Side-chain replacements in a minibinder against a TetR/AcrR family regulator

The target is a TetR/AcrR family transcriptional regulator from Alphaproteobacteria: MKRKPQEEVQTRIVNAVTKVASERGIGGTSMANVAKAARVSAGTLYLHFASKEDMLQKAYLSVKHAFHDKLMQSIQDAKTPEIAIKALWNALLEFQTARPTAFLYLEYAGAAQVLTEAQRAQVAPLQQDVNEPIRLAIEQGTITVSLDIATNLLIGSAMHLARKHALAGTAIPADEADQTYARVWAALTLQQT

The starting binder has 63 residues: DDDDDDNEERRADILMLLAAMLSFYWFFGEPPTPETARFMRALLRELEELDDDDDDDDDDDDD

This is the structural model for those sequences.
Amino acid sequence: MKRKPQEEVQTRIVNAVTKVASERGIGGTSMANVAKAARVSAGTLYLHFASKEDMLQKAYLSVKHAFHDKLMQSIQDAKTPEIAIKALWNALLEFQTARPTAFLYLEYAGAAQVLTEAQRAQVAPLQQDVNEPIRLAIEQGTITVSLDIATNLLIGSAMHLARKHALAGTAIPADEADQTYARVWAALTLQQT
Amino acid sequence: DDDDDDNEERRADILMLLAAMLSFYWFFGEPPTPETARFMRALLRELEELDDDDDDDDDDDDD
Repeated sequence: MKRKPQEEVQTRIVNAVTKVASERGIGGTSMANVAKAARVSAGTLYLHFASKEDMLQKAYLSVKHAFHDKLMQSIQDAKTPEIAIKALWNALLEFQTARPTAFLYLEYAGAAQVLTEAQRAQVAPLQQDVNEPIRLAIEQGTITVSLDIATNLLIGSAMHLARKHALAGTAIPADEADQTYARVWAALTLQQT
Repeated sequence: DDDDDDNEERRADILMLLAAMLSFYWFFGEPPTPETARFMRALLRELEELDDDDDDDDDDDDD
């Protein structure tokens, strides 16, 4: 009896947002079709969200924090930056397997730039946590490119592989993931020519 | 033969790296920094050189 019904309803609405947006895109997402998918009235939906924009933003932040928690859990026992970076990369793929519509929502809403500048500043510390092992590997000389290039390649390669399989509705084969990571790691550690 | 295998492997590496970087920009909706854009252009130049070397080295029909 100590469950929080509002929290459970918000979770159901967030899941409905990610499902609707994955099927229709951000532009095709409406308060009406989210309310239907979440099995709530439009009035209930407006009690939680002031507008479609507010709903899309709060759903993004909710999924982003859940994703961040998964990433941080994956590295809590990592002994070196190299181990942590690989664990983060694999946790990205694991989150996508467990929650493919949520992952697609991050991609679509990110591309549509649904967050305001203030909201992007609110989530920026989450990115610093992910950047920390990469920054350490750069400081140690293991990674030979800038933080910007390293994060681009690590995040982008995982997103590319994840999007490919999420759209196909298939699991990511372990050998394909290993090969992709190896290619990225070689690029991150390449000596200059 | 070893050079051809290395070129094919390098071509595949470059294509995967470019796909990753394009996916990053698509996901975040932000333009590349000048440094990252230079990195991508260097990859594109290397890919073009690998294609030209394959055409010129083994199948020179001009002479």

The site is mostly helical. It includes a target stretch from Asp148 to Arg163, along with Leu106, Glu107 and the region around Arg183. The binder lays its first helix across this surface, while a loop and a second helix reach the area near target Asp148 and Ile149. All structures and binding changes here come from a computational model, and none is measured. Each mutant is built from and compared with the reference, the best design so far.

Mutant 1. Our calculations indicate that Leu17→Ile + Phe24→Met strongly disfavors complex formation. Both positions lie in the first helix, where Leu17 rests against target Leu153 and Ala187, and Phe24 against target Thr151, Asn152 and Ile155. The mutant cannot be placed reliably, so its contacts are unknown. Both new residues are hydrophobic, which suggests that shape matters, but neither can be blamed individually.

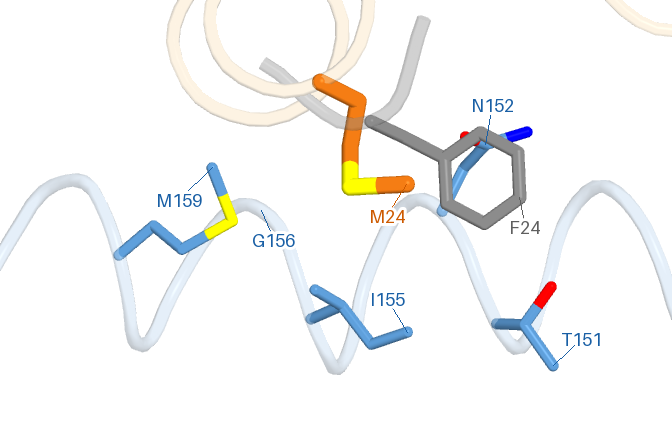
Phe24→Met near target Thr151, Asn152 and Ile155, with the old side chain in gray, the new one in orange and target residues in blue. Dashes in these pictures mark polar contacts in a single prediction; the text goes by what most predictions agree on, which may be fewer bonds.

Mutant 2. For Phe27→Tyr, the predicted binding verdict is neutral. Late in the first helix, Phe27 contacts target Leu106, Glu107 and Met159. Tyrosine keeps Glu107 and Met159 and exchanges Leu106 for Leu104, Tyr108 and Arg163, while binder Phe28 loses target Ile155. The rearrangement apparently gives up about as much as it gains, and the reference stays.

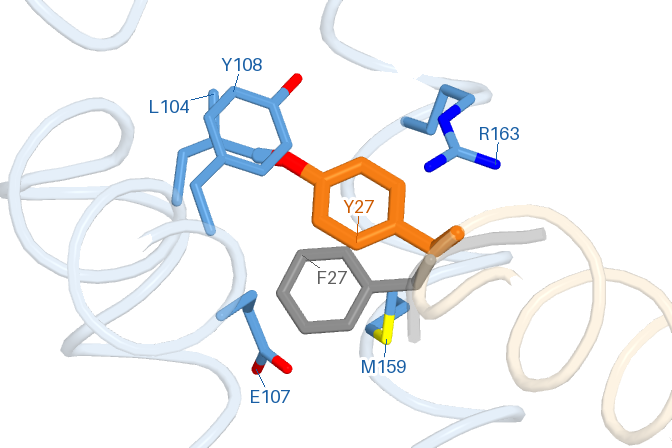
Phe27→Tyr near target Glu107, Tyr108 and Met159, with the old binder laid onto the new pose.

Mutant 3. With Ala12→Tyr + Asp13→Gln + Thr33→His, the binder is predicted to grip the target far worse. In the reference, Ala12 only grazes target Arg183, Asp13 forms a salt bridge with it, and Thr33 in the loop hydrogen-bonds to target Asp148. No dependable complex emerges. Added bulk or disrupted polar contacts could be responsible, but the replacements cannot be separated.

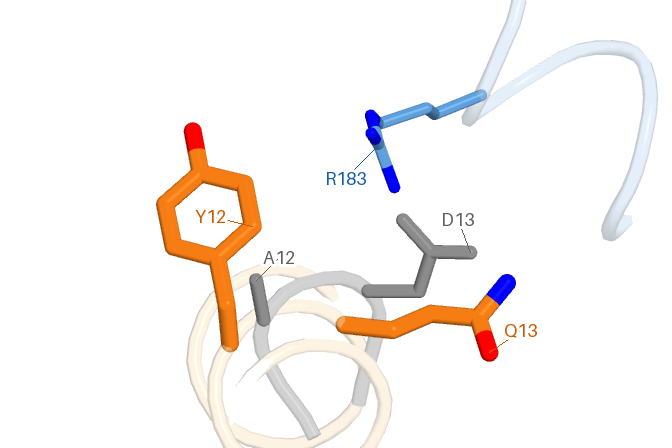
Ala12→Tyr and Asp13→Gln beside target Arg183.

Mutant 4. The Glu35→Arg variant probably binds less strongly in the model. From the second helix, Glu35 hydrogen-bonds to target Ser146 and leans on Ile149. Arginine might look attractive so close to target Asp148, yet it yields no trustworthy binding geometry. Plausibly, a longer side chain that donates hydrogen bonds cannot stand in for a carboxylate that accepts them.

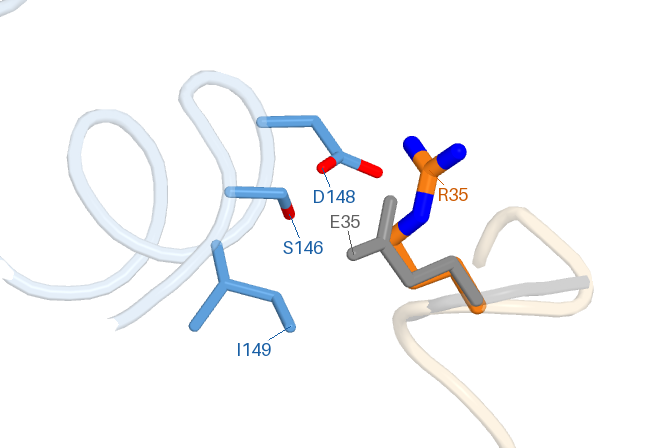
Glu35→Arg near target Ser146, Asp148 and Ile149.

Mutant 5. The Phe39→Tyr variant gains predicted affinity and becomes the reference. Either ring, projecting from the second helix, lies against target Ile149 and Leu153. Tyrosine preserves the aromatic surface that suits these hydrophobic residues, but its hydroxyl shows no new hydrogen bond to the target. The contacts do not explain the gain.

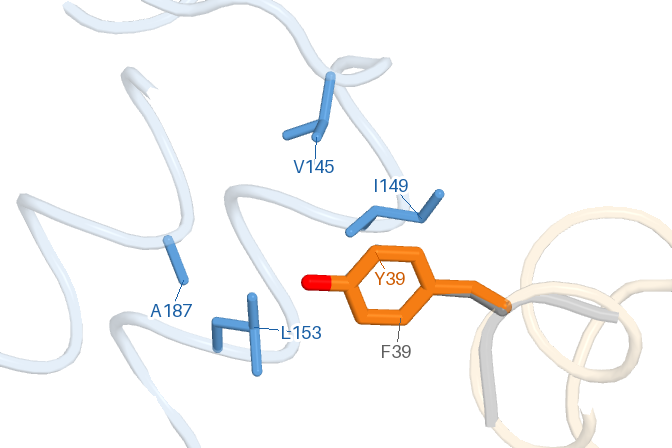
Phe39→Tyr near target Ile149 and Leu153.

Mutant 6. Our calculations indicate that Asp13→Thr + Trp26→Arg strongly favors complex formation, and both replacements enter the reference. Thr13 still contacts target Arg183, with a hydrogen bond in place of the salt bridge. Further along the first helix, Trp26 merely brushes target Ala111, whereas Arg26 forms a salt bridge with target Glu107, despite the like charge of nearby Arg163. Binder Leu17 also picks up target Val184. Turning an underused side chain into a charge partner is an appealing explanation, although Thr13 may contribute too.

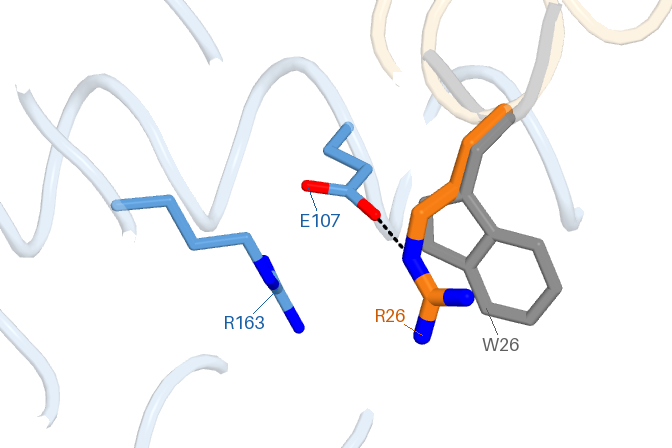
Trp26→Arg near target Glu107 and Arg163.

Mutant 7. Looking at Phe24→Gln + Tyr39→His, the computed verdict is strongly unfavorable. The original rings cover target Thr151, Asn152 and Ile155 from position 24, and Ile149 and Leu153 from position 39. The mutant has no reliable placement. Both replacements are smaller and more polar, so lost hydrophobic packing is a reasonable guess, without saying which position matters more.

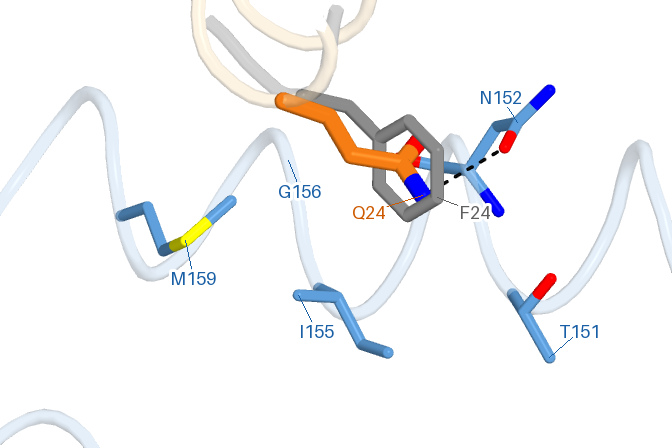
Phe24→Gln near target Thr151, Asn152 and Ile155.

Mutant 8. With Phe24→Thr, the modelled binder grips the target worse. Threonine hydrogen-bonds to the backbone of target Asn152 and Gly156 and still touches Asn152, but gives up Thr151 and Ile155. Its binder neighbors adjust: Ser23 gains target Gly156 and Met159, Phe28 trades Met159 for Ile155, and Tyr25 loses its hydrogen bond and packing with Asn152. This replacement is tested alone, and it suggests that new hydrogen bonds do not repay the loss of a broad ring here.

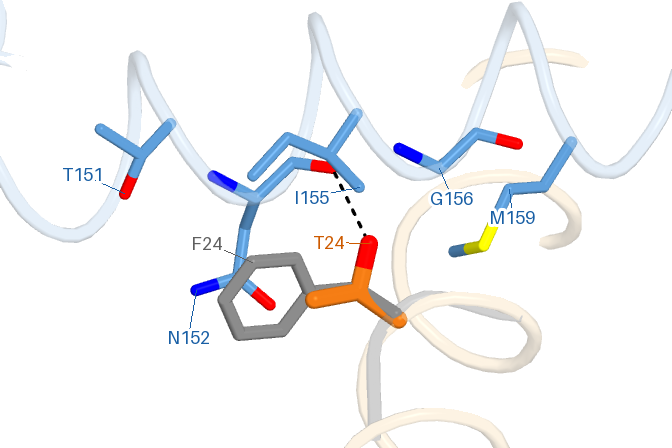
Phe24→Thr near target Asn152, Ile155 and Gly156.

Mutant 9. The Met21→Ile + Phe24→Tyr + Thr36→Ala variant probably binds more strongly, by our calculations, and all three replacements carry forward. Tyr24 retains the ring contacts with target Thr151, Asn152 and Ile155. Ile21 keeps target Leu153 but releases Asn152, and binder Ala20 gains Leu153. In the second helix, Ala36 only skims the target, and the hydrogen bonds from binder positions 33 and 36 to target Asp148 disappear. Those bonds seem dispensable in this setting. A closer fit around Leu153 may help, but no replacement earns individual credit.

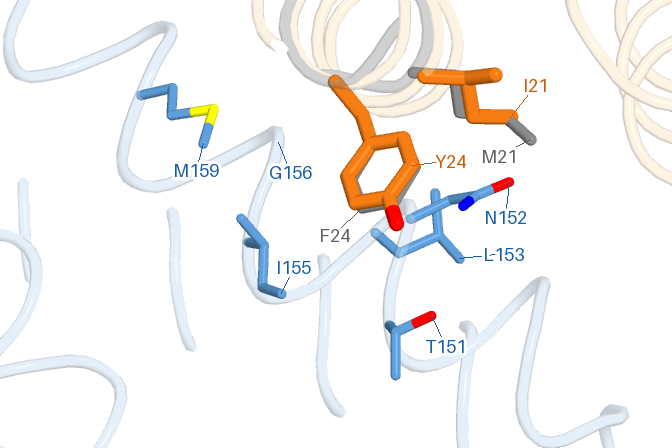
Phe24→Tyr and Met21→Ile near target Asn152, Leu153 and Ile155.

Mutant 10. The Leu17→Val + Glu35→Asp + Tyr39→Phe variant loses a great deal of predicted affinity. Val17 keeps target Leu153 but no longer reaches Ala187. Asp35 loses the hydrogen bond to target Ser146 and hardly meets Ile149. Phe39 holds Ile149 but drops Leu153, and binder Thr13 stops packing against target Arg183. Each replacement trims a side chain, and one reverses the gain of mutant 5, so the penalty may reflect several losses added together.

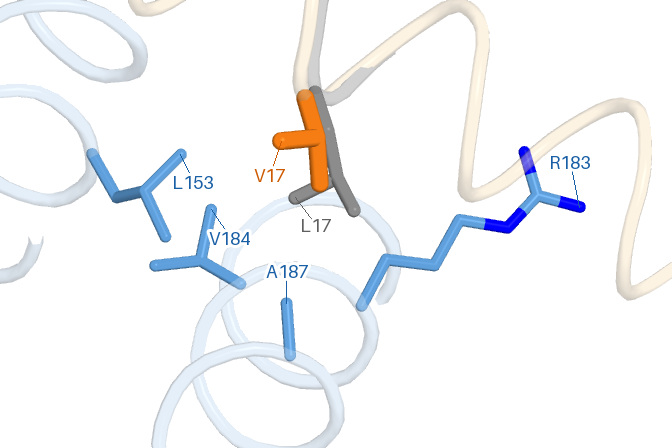
Leu17→Val near target Leu153, Val184 and Ala187.

Mutant 11. Our calculations indicate that Met16→Arg + Phe27→Val disfavors complex formation. In the first helix, Met16 lies against target Arg183 and Val184. Arginine adds a hydrogen bond to target Thr180, but loses Val184 and puts positive charge beside Arg183. Val27 retains target Glu107 and Met159 while losing Phe103 and Leu106. Charge repulsion, thinner packing or both could outweigh the gains, which include a hydrogen bond from binder Ser23 to target His160.

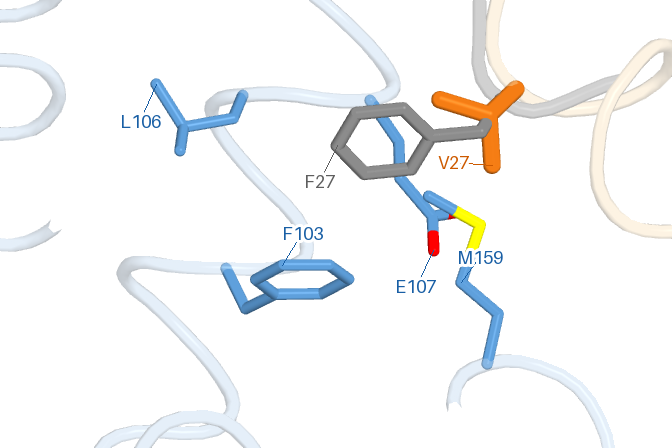
Phe27→Val near target Phe103, Leu106, Glu107 and Met159.

Mutant 12. For Ser23→Ala, the modelled verdict is neutral, and serine stays. Both residues sit in the first helix against target Gly156 and His160. Small size appears sufficient for this close approach, with little contribution from the hydroxyl.

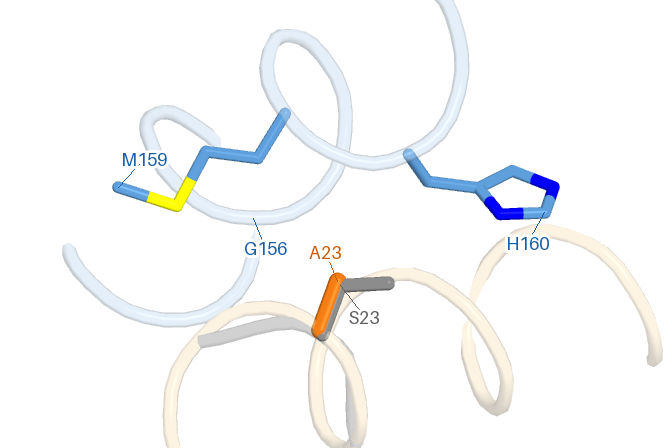
Ser23→Ala near target Gly156 and His160.

Mutant 13. With Glu9→Asp, the binder is expected to grip the target about the same, so the reference is unchanged. Near the start of the first helix, either acid forms a salt bridge with target Arg183. The long, flexible arginine can presumably accommodate the shorter partner.

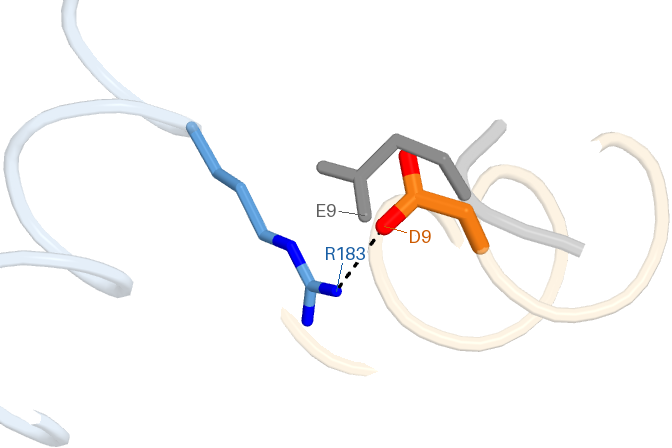
Glu9→Asp beside target Arg183.

Mutant 14. The Ala12→Glu + Met16→Leu + Tyr25→Phe variant probably binds about as strongly in the model, and is not carried forward. Like alanine, Glu12 makes only glancing contact with target Arg183. Leu16 keeps Arg183 and trades target Val184 for Thr180. Phe25 stays against target Asn152 but cannot hydrogen-bond to it. That bond looks nonessential, though opposing effects could be cancelling.

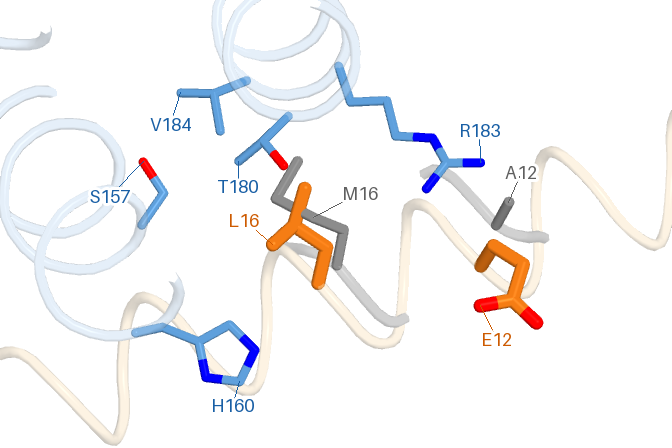
Met16→Leu and Ala12→Glu near target Thr180, Arg183 and Val184.

Mutant 15. The Glu30→Phe variant keeps its predicted affinity and does not displace the reference. Glu30, in the loop, forms a salt bridge with target Arg120, whereas phenylalanine finds no lasting partner. The bridge seems to add little, perhaps because water competes for charges on a loop.

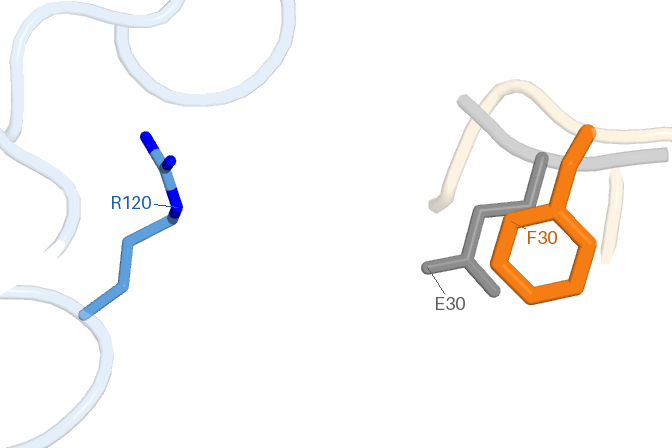
Glu30→Phe near target Arg120.

Mutant 16. Our calculations indicate that Ile21→Val is neutral toward complex formation, and isoleucine stays. Ile21 rests on target Leu153, while the shorter valine only grazes Asn152 and Leu153. Other binder residues also cover Leu153, which may explain the tolerance.

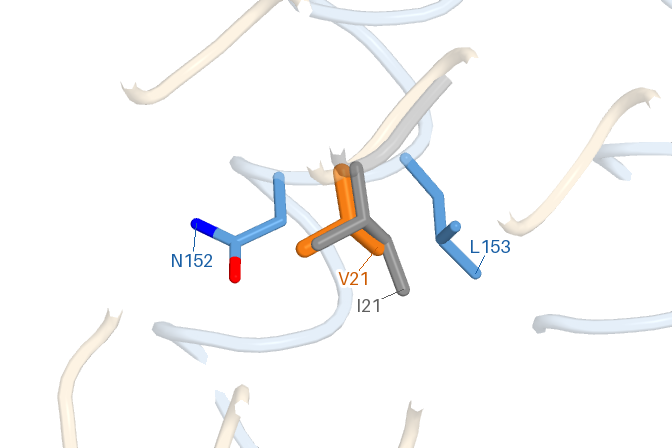
Ile21→Val near target Asn152 and Leu153.

The best design overall is mutant 9, which combines Asp13→Thr + Met21→Ile + Phe24→Tyr + Trp26→Arg + Thr36→Ala + Phe39→Tyr. It is predicted to bind far better than the starting binder, with a confidently modelled interface.

Its sequence is: DDDDDDNEERRATILMLLAAILSYYRFFGEPPTPEAARYMRALLRELEELDDDDDDDDDDDDD

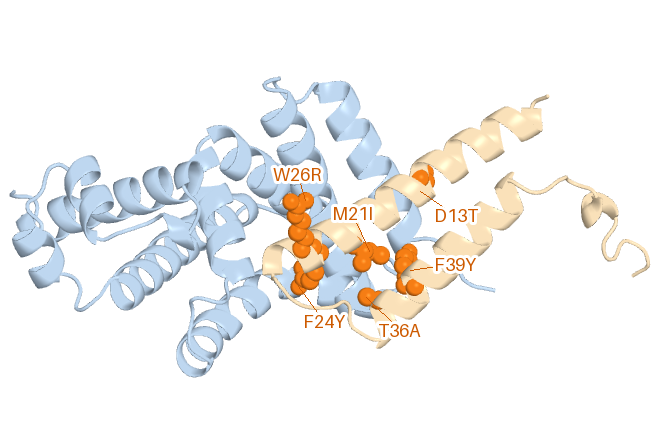
The final complex, with the target in pale blue, the binder in pale orange and side chains that differ from the start as orange spheres.

For this target, the predictions favor a helix that packs closely along target residues 151 to 160. Binder position 24 does best with an aromatic ring over target Thr151, Asn152 and Ile155, and position 39 with tyrosine against Ile149 and Leu153. Leucine at 17, an uncharged hydrophobic residue at 16 and an aromatic at 27 complete the favored packing, although the evidence against alternatives comes from combined replacements. Small residues at 20 and 23 sit against target Gly156.

Among polar contacts, the predictions favor glutamate at binder position 35 facing target Ser146, and Arg26 facing target Glu107, introduced together with Thr13 beside target Arg183. Binder positions 9, 21, 23 and 30 tolerate the alternatives tried. The models argue against shrinking the ring at 24, reversing the charge at 35, trimming several contacting side chains at once and, more tentatively, placing positive charge next to target Arg183.